The target was a DUF1232 domain-containing protein from the Bacteroidota/Chlorobiota group.

Target sequence: MSKNKISEEFILDEIKTASEDIGNDQIEEIISDEDIIAEKSRRLDTGKFKKFINKVRLSFSLIKDYKSRVYTDIPWRTIAMTAVSLLYFVNPFDMMPDLLPVLGFADDAILFASLFKSIQADLEKYCQWKGLNPEEYF

Starting minibinder: MSKSRRKKLKRRIYRDDAFIYLSQAIRTLEKVAKESKKLSGEEREKLVKRGAIIIGLNLRIAEKYLELIQ

This is the structural model for those sequences.
Amino acid sequence: MSKNKISEEFILDEIKTASEDIGNDQIEEIISDEDIIAEKSRRLDTGKFKKFINKVRLSFSLIKDYKSRVYTDIPWRTIAMTAVSLLYFVNPFDMMPDLLPVLGFADDAILFASLFKSIQADLEKYCQWKGLNPEEYF
Amino acid sequence: MSKSRRKKLKRRIYRDDAFIYLSQAIRTLEKVAKESKKLSGEEREKLVKRGAIIIGLNLRIAEKYLELIQ
Repeated sequence: MSKNKISEEFILDEIKTASEDIGNDQIEEIISDEDIIAEKSRRLDTGKFKKFINKVRLSFSLIKDYKSRVYTDIPWRTIAMTAVSLLYFVNPFDMMPDLLPVLGFADDAILFASLFKSIQADLEKYCQWKGLNPEEYF
Repeated sequence: MSKSRRKKLKRRIYRDDAFIYLSQAIRTLEKVAKESKKLSGEEREKLVKRGAIIIGLNLRIAEKYLELIQ
């Protein structure tokens, strides 16, 4: 088994563990971070990060539609895991935000890859429900 | 690559990955400590919990990488 596959397995387990701490307050905090998420997404929306950033935008859209009860045909565990990843993405505690996306993504790619691989079917279903072009995201 | 060199390379990779997640946890802790001094009550509690979720995730990932070195 390659190093990336081993890492993806235990990183996904740790995301699942962290998701047990997600409740309504964390969902509300993510939604209140809309401007921060949008700005960070815009700064990273170049070249090879395009599909990754589009998945982040899709994930945020999903959180909003779930909270407003417009789209609830998805397990809470998927919502909670997505929330962990968005909290990690926004992480307001990073002192060097301009460098973090380059350096952090080189090492954080496995974390987001683990998540998006695990929830891909749920994201595809949501994408179809919302009428979005799946080629923009997958 | 010999068996010994391959084992040494894997240990270096896992060590480097562990340090990255440890570093992220430490930076998060430092910022939470600084920002929480500016807050009180429910706002402070929310900041600390959000920080703890991120810190905990990073530390558990780092711990797992350190286990793989052995």

All structures and binding changes described here came from a model's predictions, not from measurements.

## Design 1: L57G

With L57G, predicted affinity was far lower than for the starting binder. L57, on binder helix 2, had rested against target E14 and Y88, and the variant could not be placed with confidence. Glycine has no side chain and tends to destabilize helices, so both packing and helical structure may have suffered.

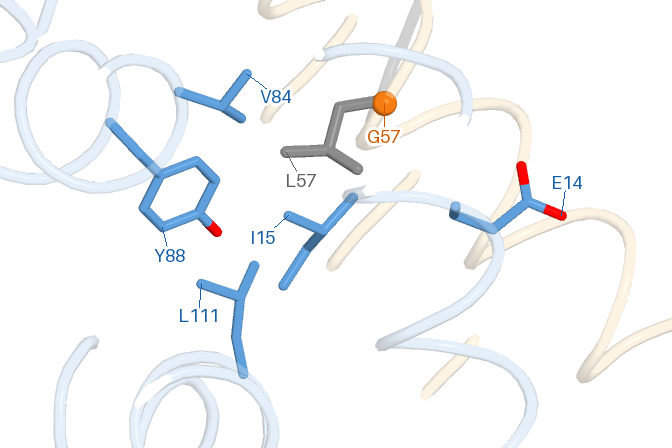
L57G overlaid on the earlier pose near target E14 and Y88, with the old side chain gray, the new residue orange and target residues blue. Each close-up shows one of several predicted models, with close polar atoms joined by dashes; some don't hold up in repeat predictions, and the text doesn't count them.

## Design 2: R50K/I53M

R50K/I53M ranked far lower than the starting binder. On helix 2, R50 had formed a salt bridge with target D33 and touched L87 and P92, while binder I53 lay against target D21 and Q26. No reliable pose emerged. Lysine's shorter reach or methionine's flexibility could have been responsible, even though charge and hydrophobic character were preserved.

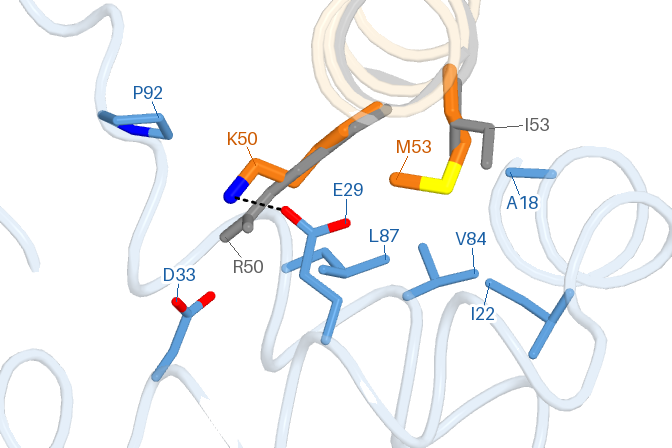
R50K/I53M with target I22, D33, L87 and P92.

## Design 3: L57M/Y65W

The calculation strongly disfavored L57M/Y65W relative to the start. Besides replacing the leucine beside target E14 and Y88, this pair removed a helix 2 tyrosine that had hydrogen-bonded to target S7 and packed against F10. Tryptophan is bulkier and lacks the hydroxyl, but the variant's placement was uncertain and neither mutation could be singled out.

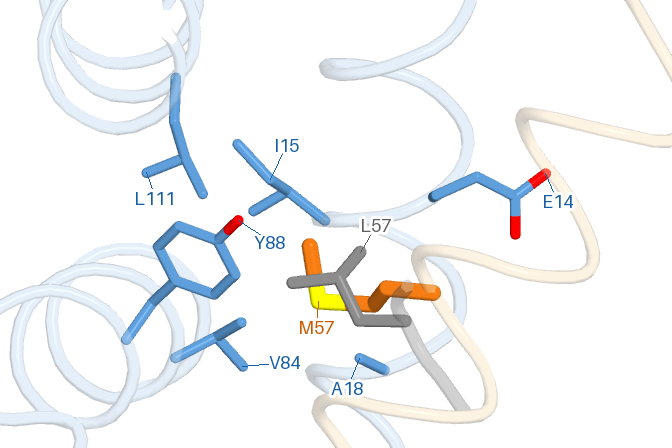
L57M with target E14, I15, A18 and Y88.

## Design 4: R27W/N58G

R27W/N58G was expected to reduce affinity greatly, leaving the starting binder as the best design so far. R27 on helix 1 had paired with target D94, and N58 on helix 2 had hydrogen-bonded to target Y88. The model found no convincing arrangement, perhaps because those polar contacts were removed or because glycine loosened the helix.

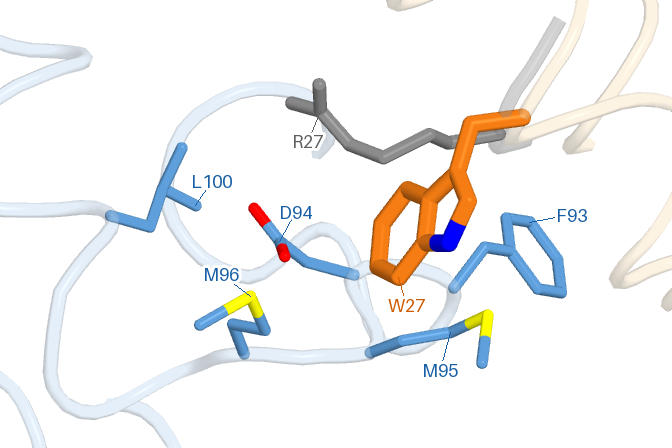
R27W overlaid on the earlier pose near target F93 and D94.

## Design 5: I20H

With I20H, predicted affinity was higher than for the starting binder. The helix 1 isoleucine had leaned on target D107; histidine kept that contact and added a hydrogen bond to target D108. A polar ring probably suited this acidic patch better than a hydrocarbon did. I20H was carried forward.

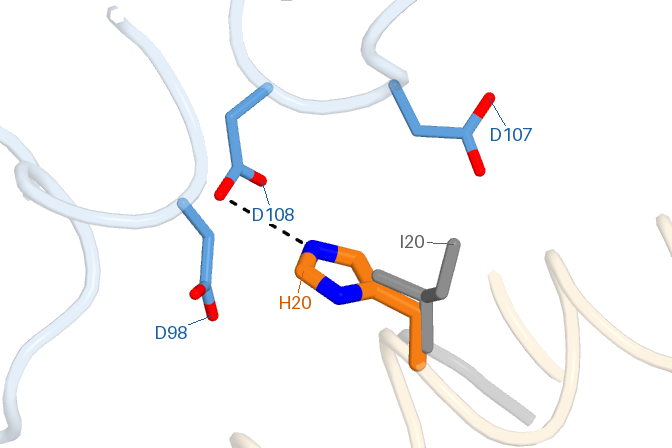
I20H with target D98, D107 and D108.

## Design 6: R27K/Y65I

Added to the I20H design, R27K/Y65I was predicted to be very harmful. Binder R27 had only grazed target F93 and D94 in that design, whereas binder Y65 still engaged target S7 and F10. Losing the tyrosine's ring and hydroxyl seemed the likelier cause, although the mutations came together and yielded no trustworthy pose.

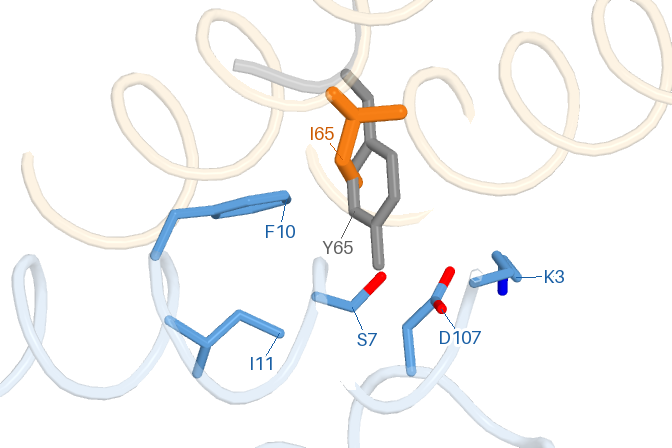
Y65I overlaid on the earlier pose near target S7 and F10.

## Design 7: L57Y

L57Y ranked far lower than the best design so far. The leucine had fitted among target E14, I15 and Y88, and with tyrosine the binder's position became uncertain. Since glycine had also fared badly, this site appeared to need a medium-sized hydrophobic side chain, with little room for an aromatic ring.

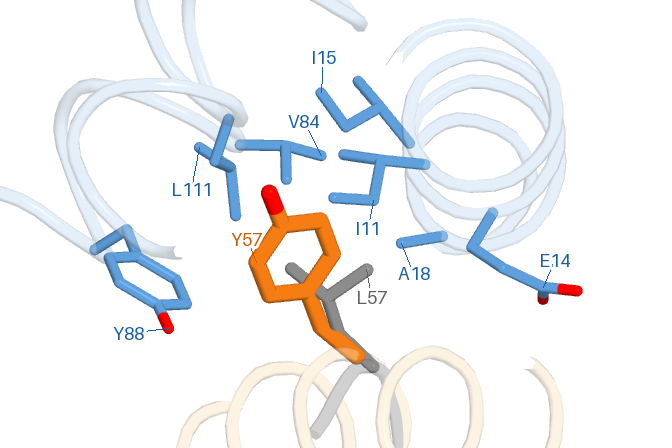
L57Y overlaid on the earlier pose near target E14, I15 and Y88.

## Design 8: R60N

R60N was expected to reduce affinity sharply relative to the I20H design. On helix 2, R60 had packed against target E14 and T17, forming both a salt bridge and a backbone hydrogen bond with E14. Asparagine still touched and hydrogen-bonded to E14 but lost the charge pairing and the T17 contact. A new contact between binder K46 and target E29 did not compensate, suggesting that arginine's reach and charge mattered.

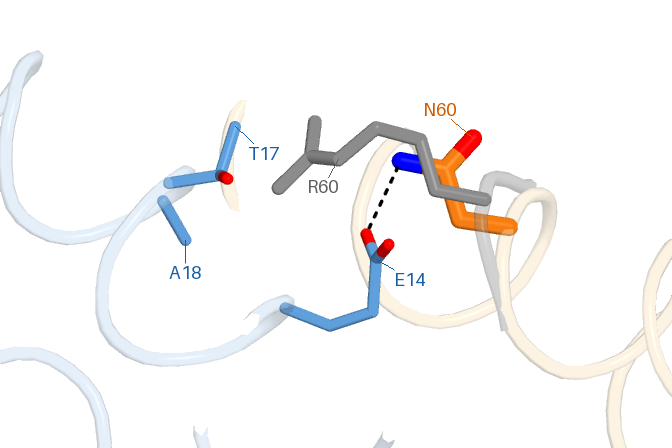
R60N with target E14, T17 and A18.

## Design 9: Y14I/K64I

For Y14I/K64I, predicted affinity was much lower than for the best design so far. Y14 on helix 1 had contacted target K3, and K64 on helix 2 had lain against target F10. Short, branched isoleucine may have failed to reach one partner or both, but there was no dependable structure to check.

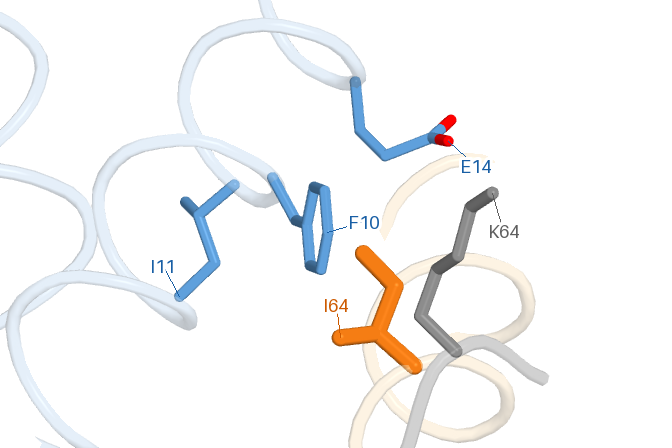
K64I with target F10, I11 and E14.

## Design 10: K49L/R50A

K49L/R50A was heavily disfavored by the calculation compared with the I20H design. On helix 2, K49 had hydrogen-bonded to the backbone of target D21 and touched Q26, while binder R50 paired with target D33. Neither replacement side chain could make those polar interactions, which might explain why no clear binding mode emerged.

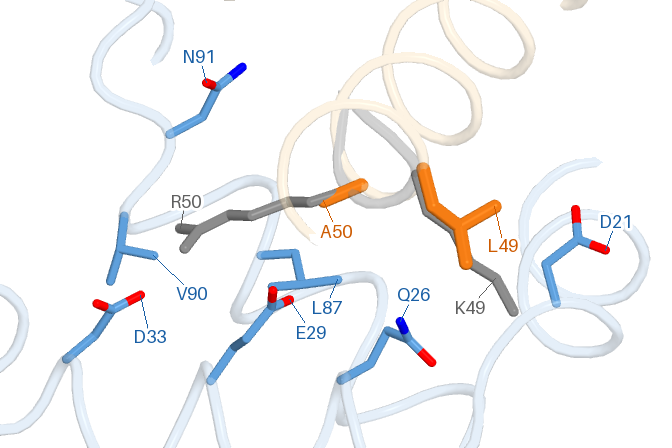
K49L/R50A overlaid on the earlier pose near target D21, Q26, D33 and L87.

## Design 11: K31Q/K64R

K31Q/K64R ranked higher than the I20H design. On helix 2, R64 retained lysine's packing against target F10 and added salt bridges to target D13 and E14. On helix 1, Q31 gave up lysine's contact with target F93 and found no steady partner. Arginine's broad charged tip, able to span neighboring acids, was the more plausible source of the gain, though it was not tested alone. Both mutations were kept.

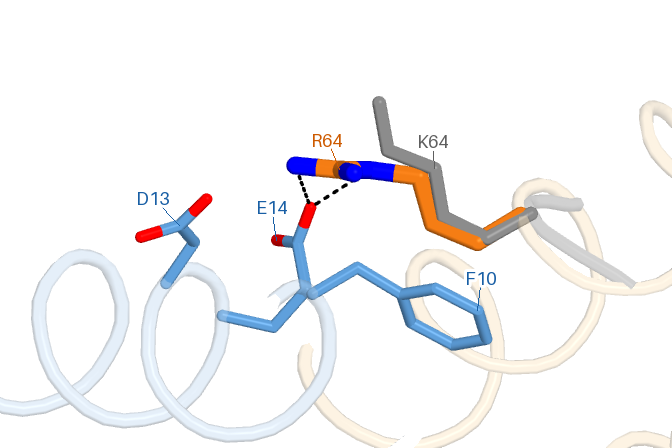
K64R with target F10, D13 and E14.

## Design 12: I61K

In the I20H/K31Q/K64R background, I61K was predicted to be highly harmful. I61 on helix 2 had nestled against target I11 and E14, and the variant had no reliable placement. Despite the nearby glutamate, lysine probably put a charge where nonpolar packing was needed.

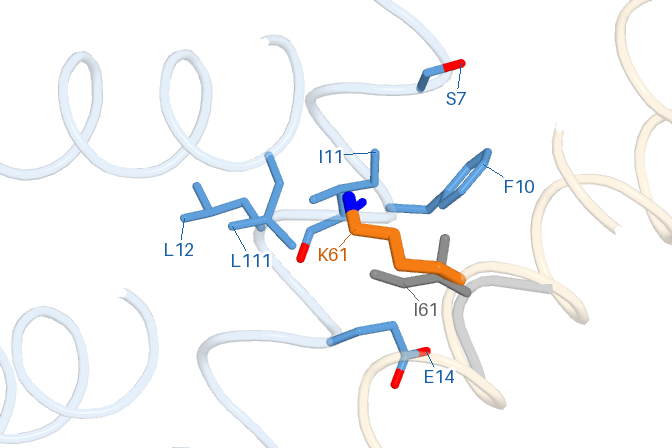
I61K overlaid on the earlier pose near target F10, I11 and E14.

## Design 13: D17S/I54L

D17S/I54L was expected to enhance affinity over the best design so far. D17 on helix 1 had formed a salt bridge with target K3 but sat near the similarly charged target D107. Serine hydrogen-bonded to both, presumably relieving the repulsion.

On helix 2, L54 kept isoleucine's contacts with target L87 and Y88 and also reached N91. Elsewhere, binder Y21 and Q24 gained packing against target Y88, as did binder Y65 against target K3. Either mutation could have contributed, and both were carried forward.

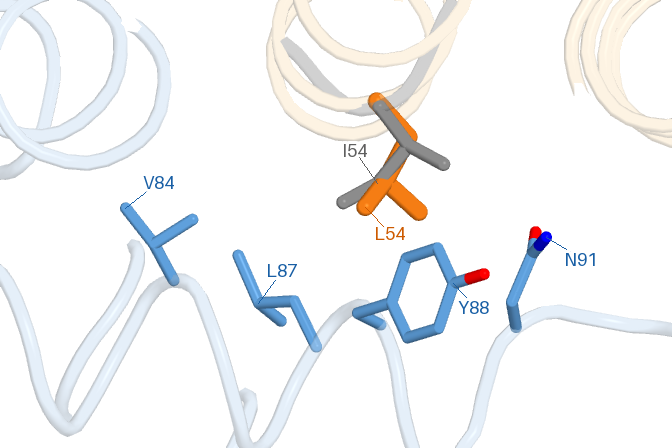
I54L with target V84, L87, Y88 and N91.

## Design 14: K10W/R60W

The calculation strongly disfavored K10W/R60W against the best design so far. K10 on helix 1 had made no lasting target contact, whereas binder R60 had gripped target E14. The variant's pose was unresolved, but the earlier R60N result pointed to loss of the arginine as a likely cause.

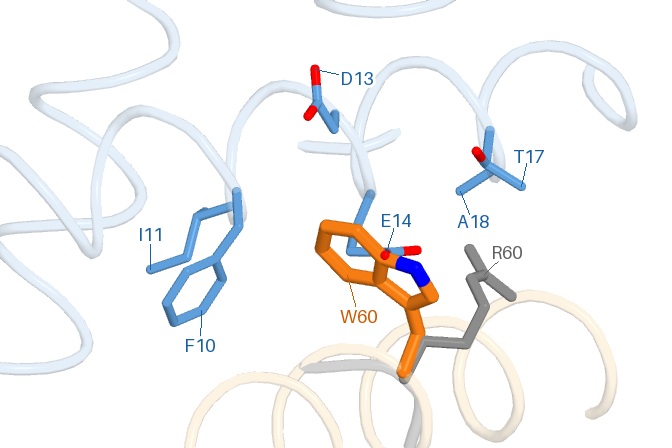
R60W overlaid on the earlier pose near target D13, E14 and T17.

## Design 15: L57W/R60K

L57W/R60K ranked much lower than the best design so far. Binder L57 had sat against target E14, I15 and A18, next to the salt bridge from binder R60 to E14. No credible complex emerged. Tryptophan may have crowded the site, as suspected for tyrosine, so this pair could not show whether lysine was an adequate substitute for arginine.

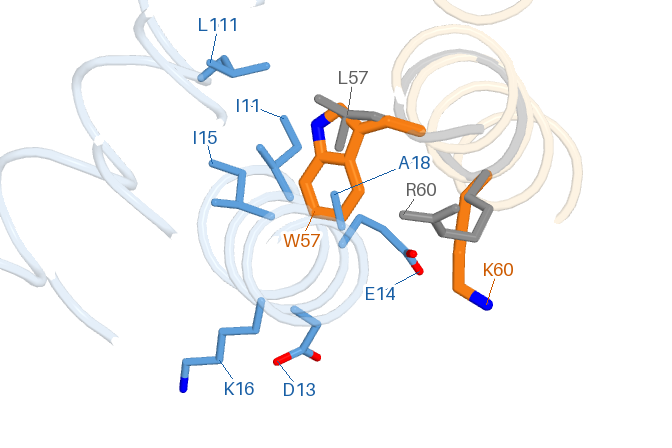
L57W/R60K overlaid on the earlier pose near target E14, I15 and A18.

## Design 16: Y21W

Y21W was predicted to be harmless, about level with the best design so far, and was not kept. On helix 1, tryptophan preserved packing against target Y88 and D107 and extended it to D108 and L111. However, tyrosine's hydrogen bond to the D107 backbone disappeared, as did binder Q24's packing against Y88. The gains and losses may have cancelled.

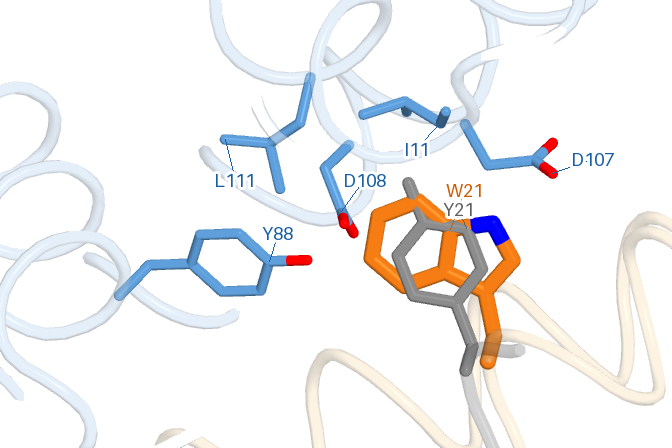
Y21W with target Y88, D107, D108 and L111.

## Design 17: Y65K

With Y65K, predicted affinity was far lower than for the best design so far. Lysine still touched target F10 and formed a salt bridge with D107, but lost tyrosine's contacts with target K3 and S7. Binder I13 and S17 also lost contacts with K3, and binder Y21 with target Y88. New packing appeared around target P92 and F93, suggesting that the binder had shifted without its aromatic anchor.

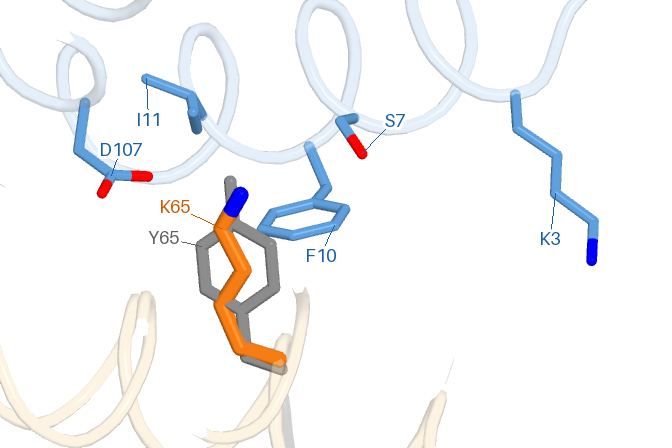
Y65K with target K3, S7, F10 and D107.

## Design 18: Q24N/K46M

Q24N/K46M ranked about the same as the best design so far and was not adopted. On helix 1, the shorter N24 kept the hydrogen bond to target Y88 but lost packing against Y88 and F93. On helix 2, M46 still touched target D25, without lysine's salt bridge. Binder R50 gained contact with target E29, while binder I53 left target Q26. The lost interactions seemed dispensable or offset.

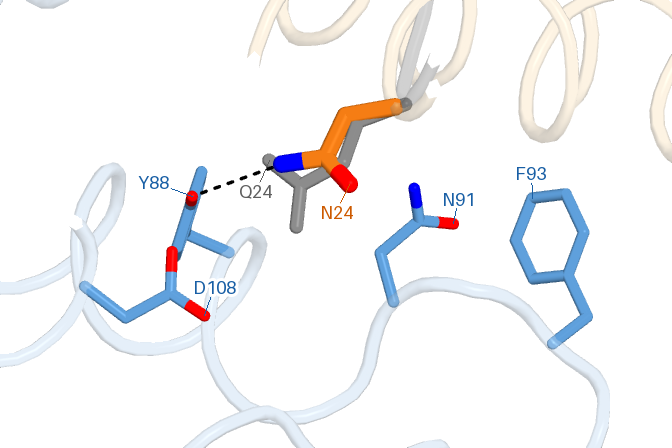
Q24N with target Y88, N91, F93 and D108.

## What the predictions favored

The best design overall was design 13, which carried D17S/I20H/K31Q/I54L/K64R. It ranked far higher than the starting binder, with a confidently predicted interface.

Final sequence: MSKSRRKKLKRRIYRDSAFHYLSQAIRTLEQVAKESKKLSGEEREKLVKRGAILIGLNLRIAERYLELIQ

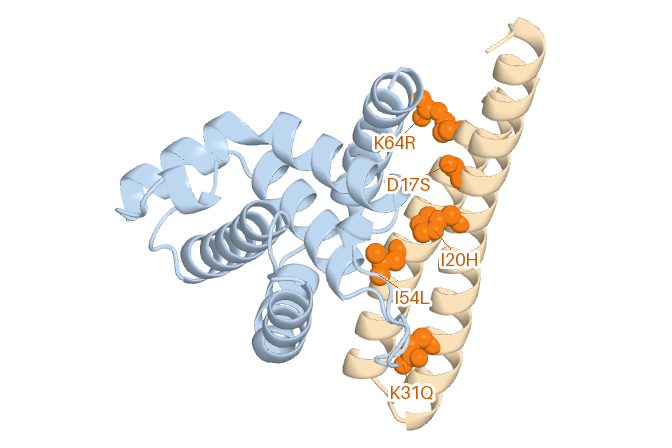
The final complex, with the target pale blue, the binder pale orange and side chains that differ from the start as orange spheres.

On binder helix 2, the predictions favored medium-sized hydrophobic residues flanked by long, positive ones. L57 and I61 packed along the target helix bearing I11, E14 and I15, and binder L54 met target L87 and Y88. Binder R60 and R64 paired with target E14, with R64 also reaching D13, while binder Y65 supplied a ring and hydroxyl near target S7 and F10. Single mutations supported L57, R60, I61 and Y65; evidence for K49, R50, L54 and R64 came only from pairs.

On helix 1, the calculation preferred hydrogen-bonding side chains facing target D107 and D108: histidine at position 20 and, less certainly, serine in place of an acid at 17. It tolerated Y21W and Q24N/K46M. The predictions argued against glycine or an aromatic ring at binder position 57, a short neutral residue at 60, and lysine at 61 or 65, even with a target acid nearby.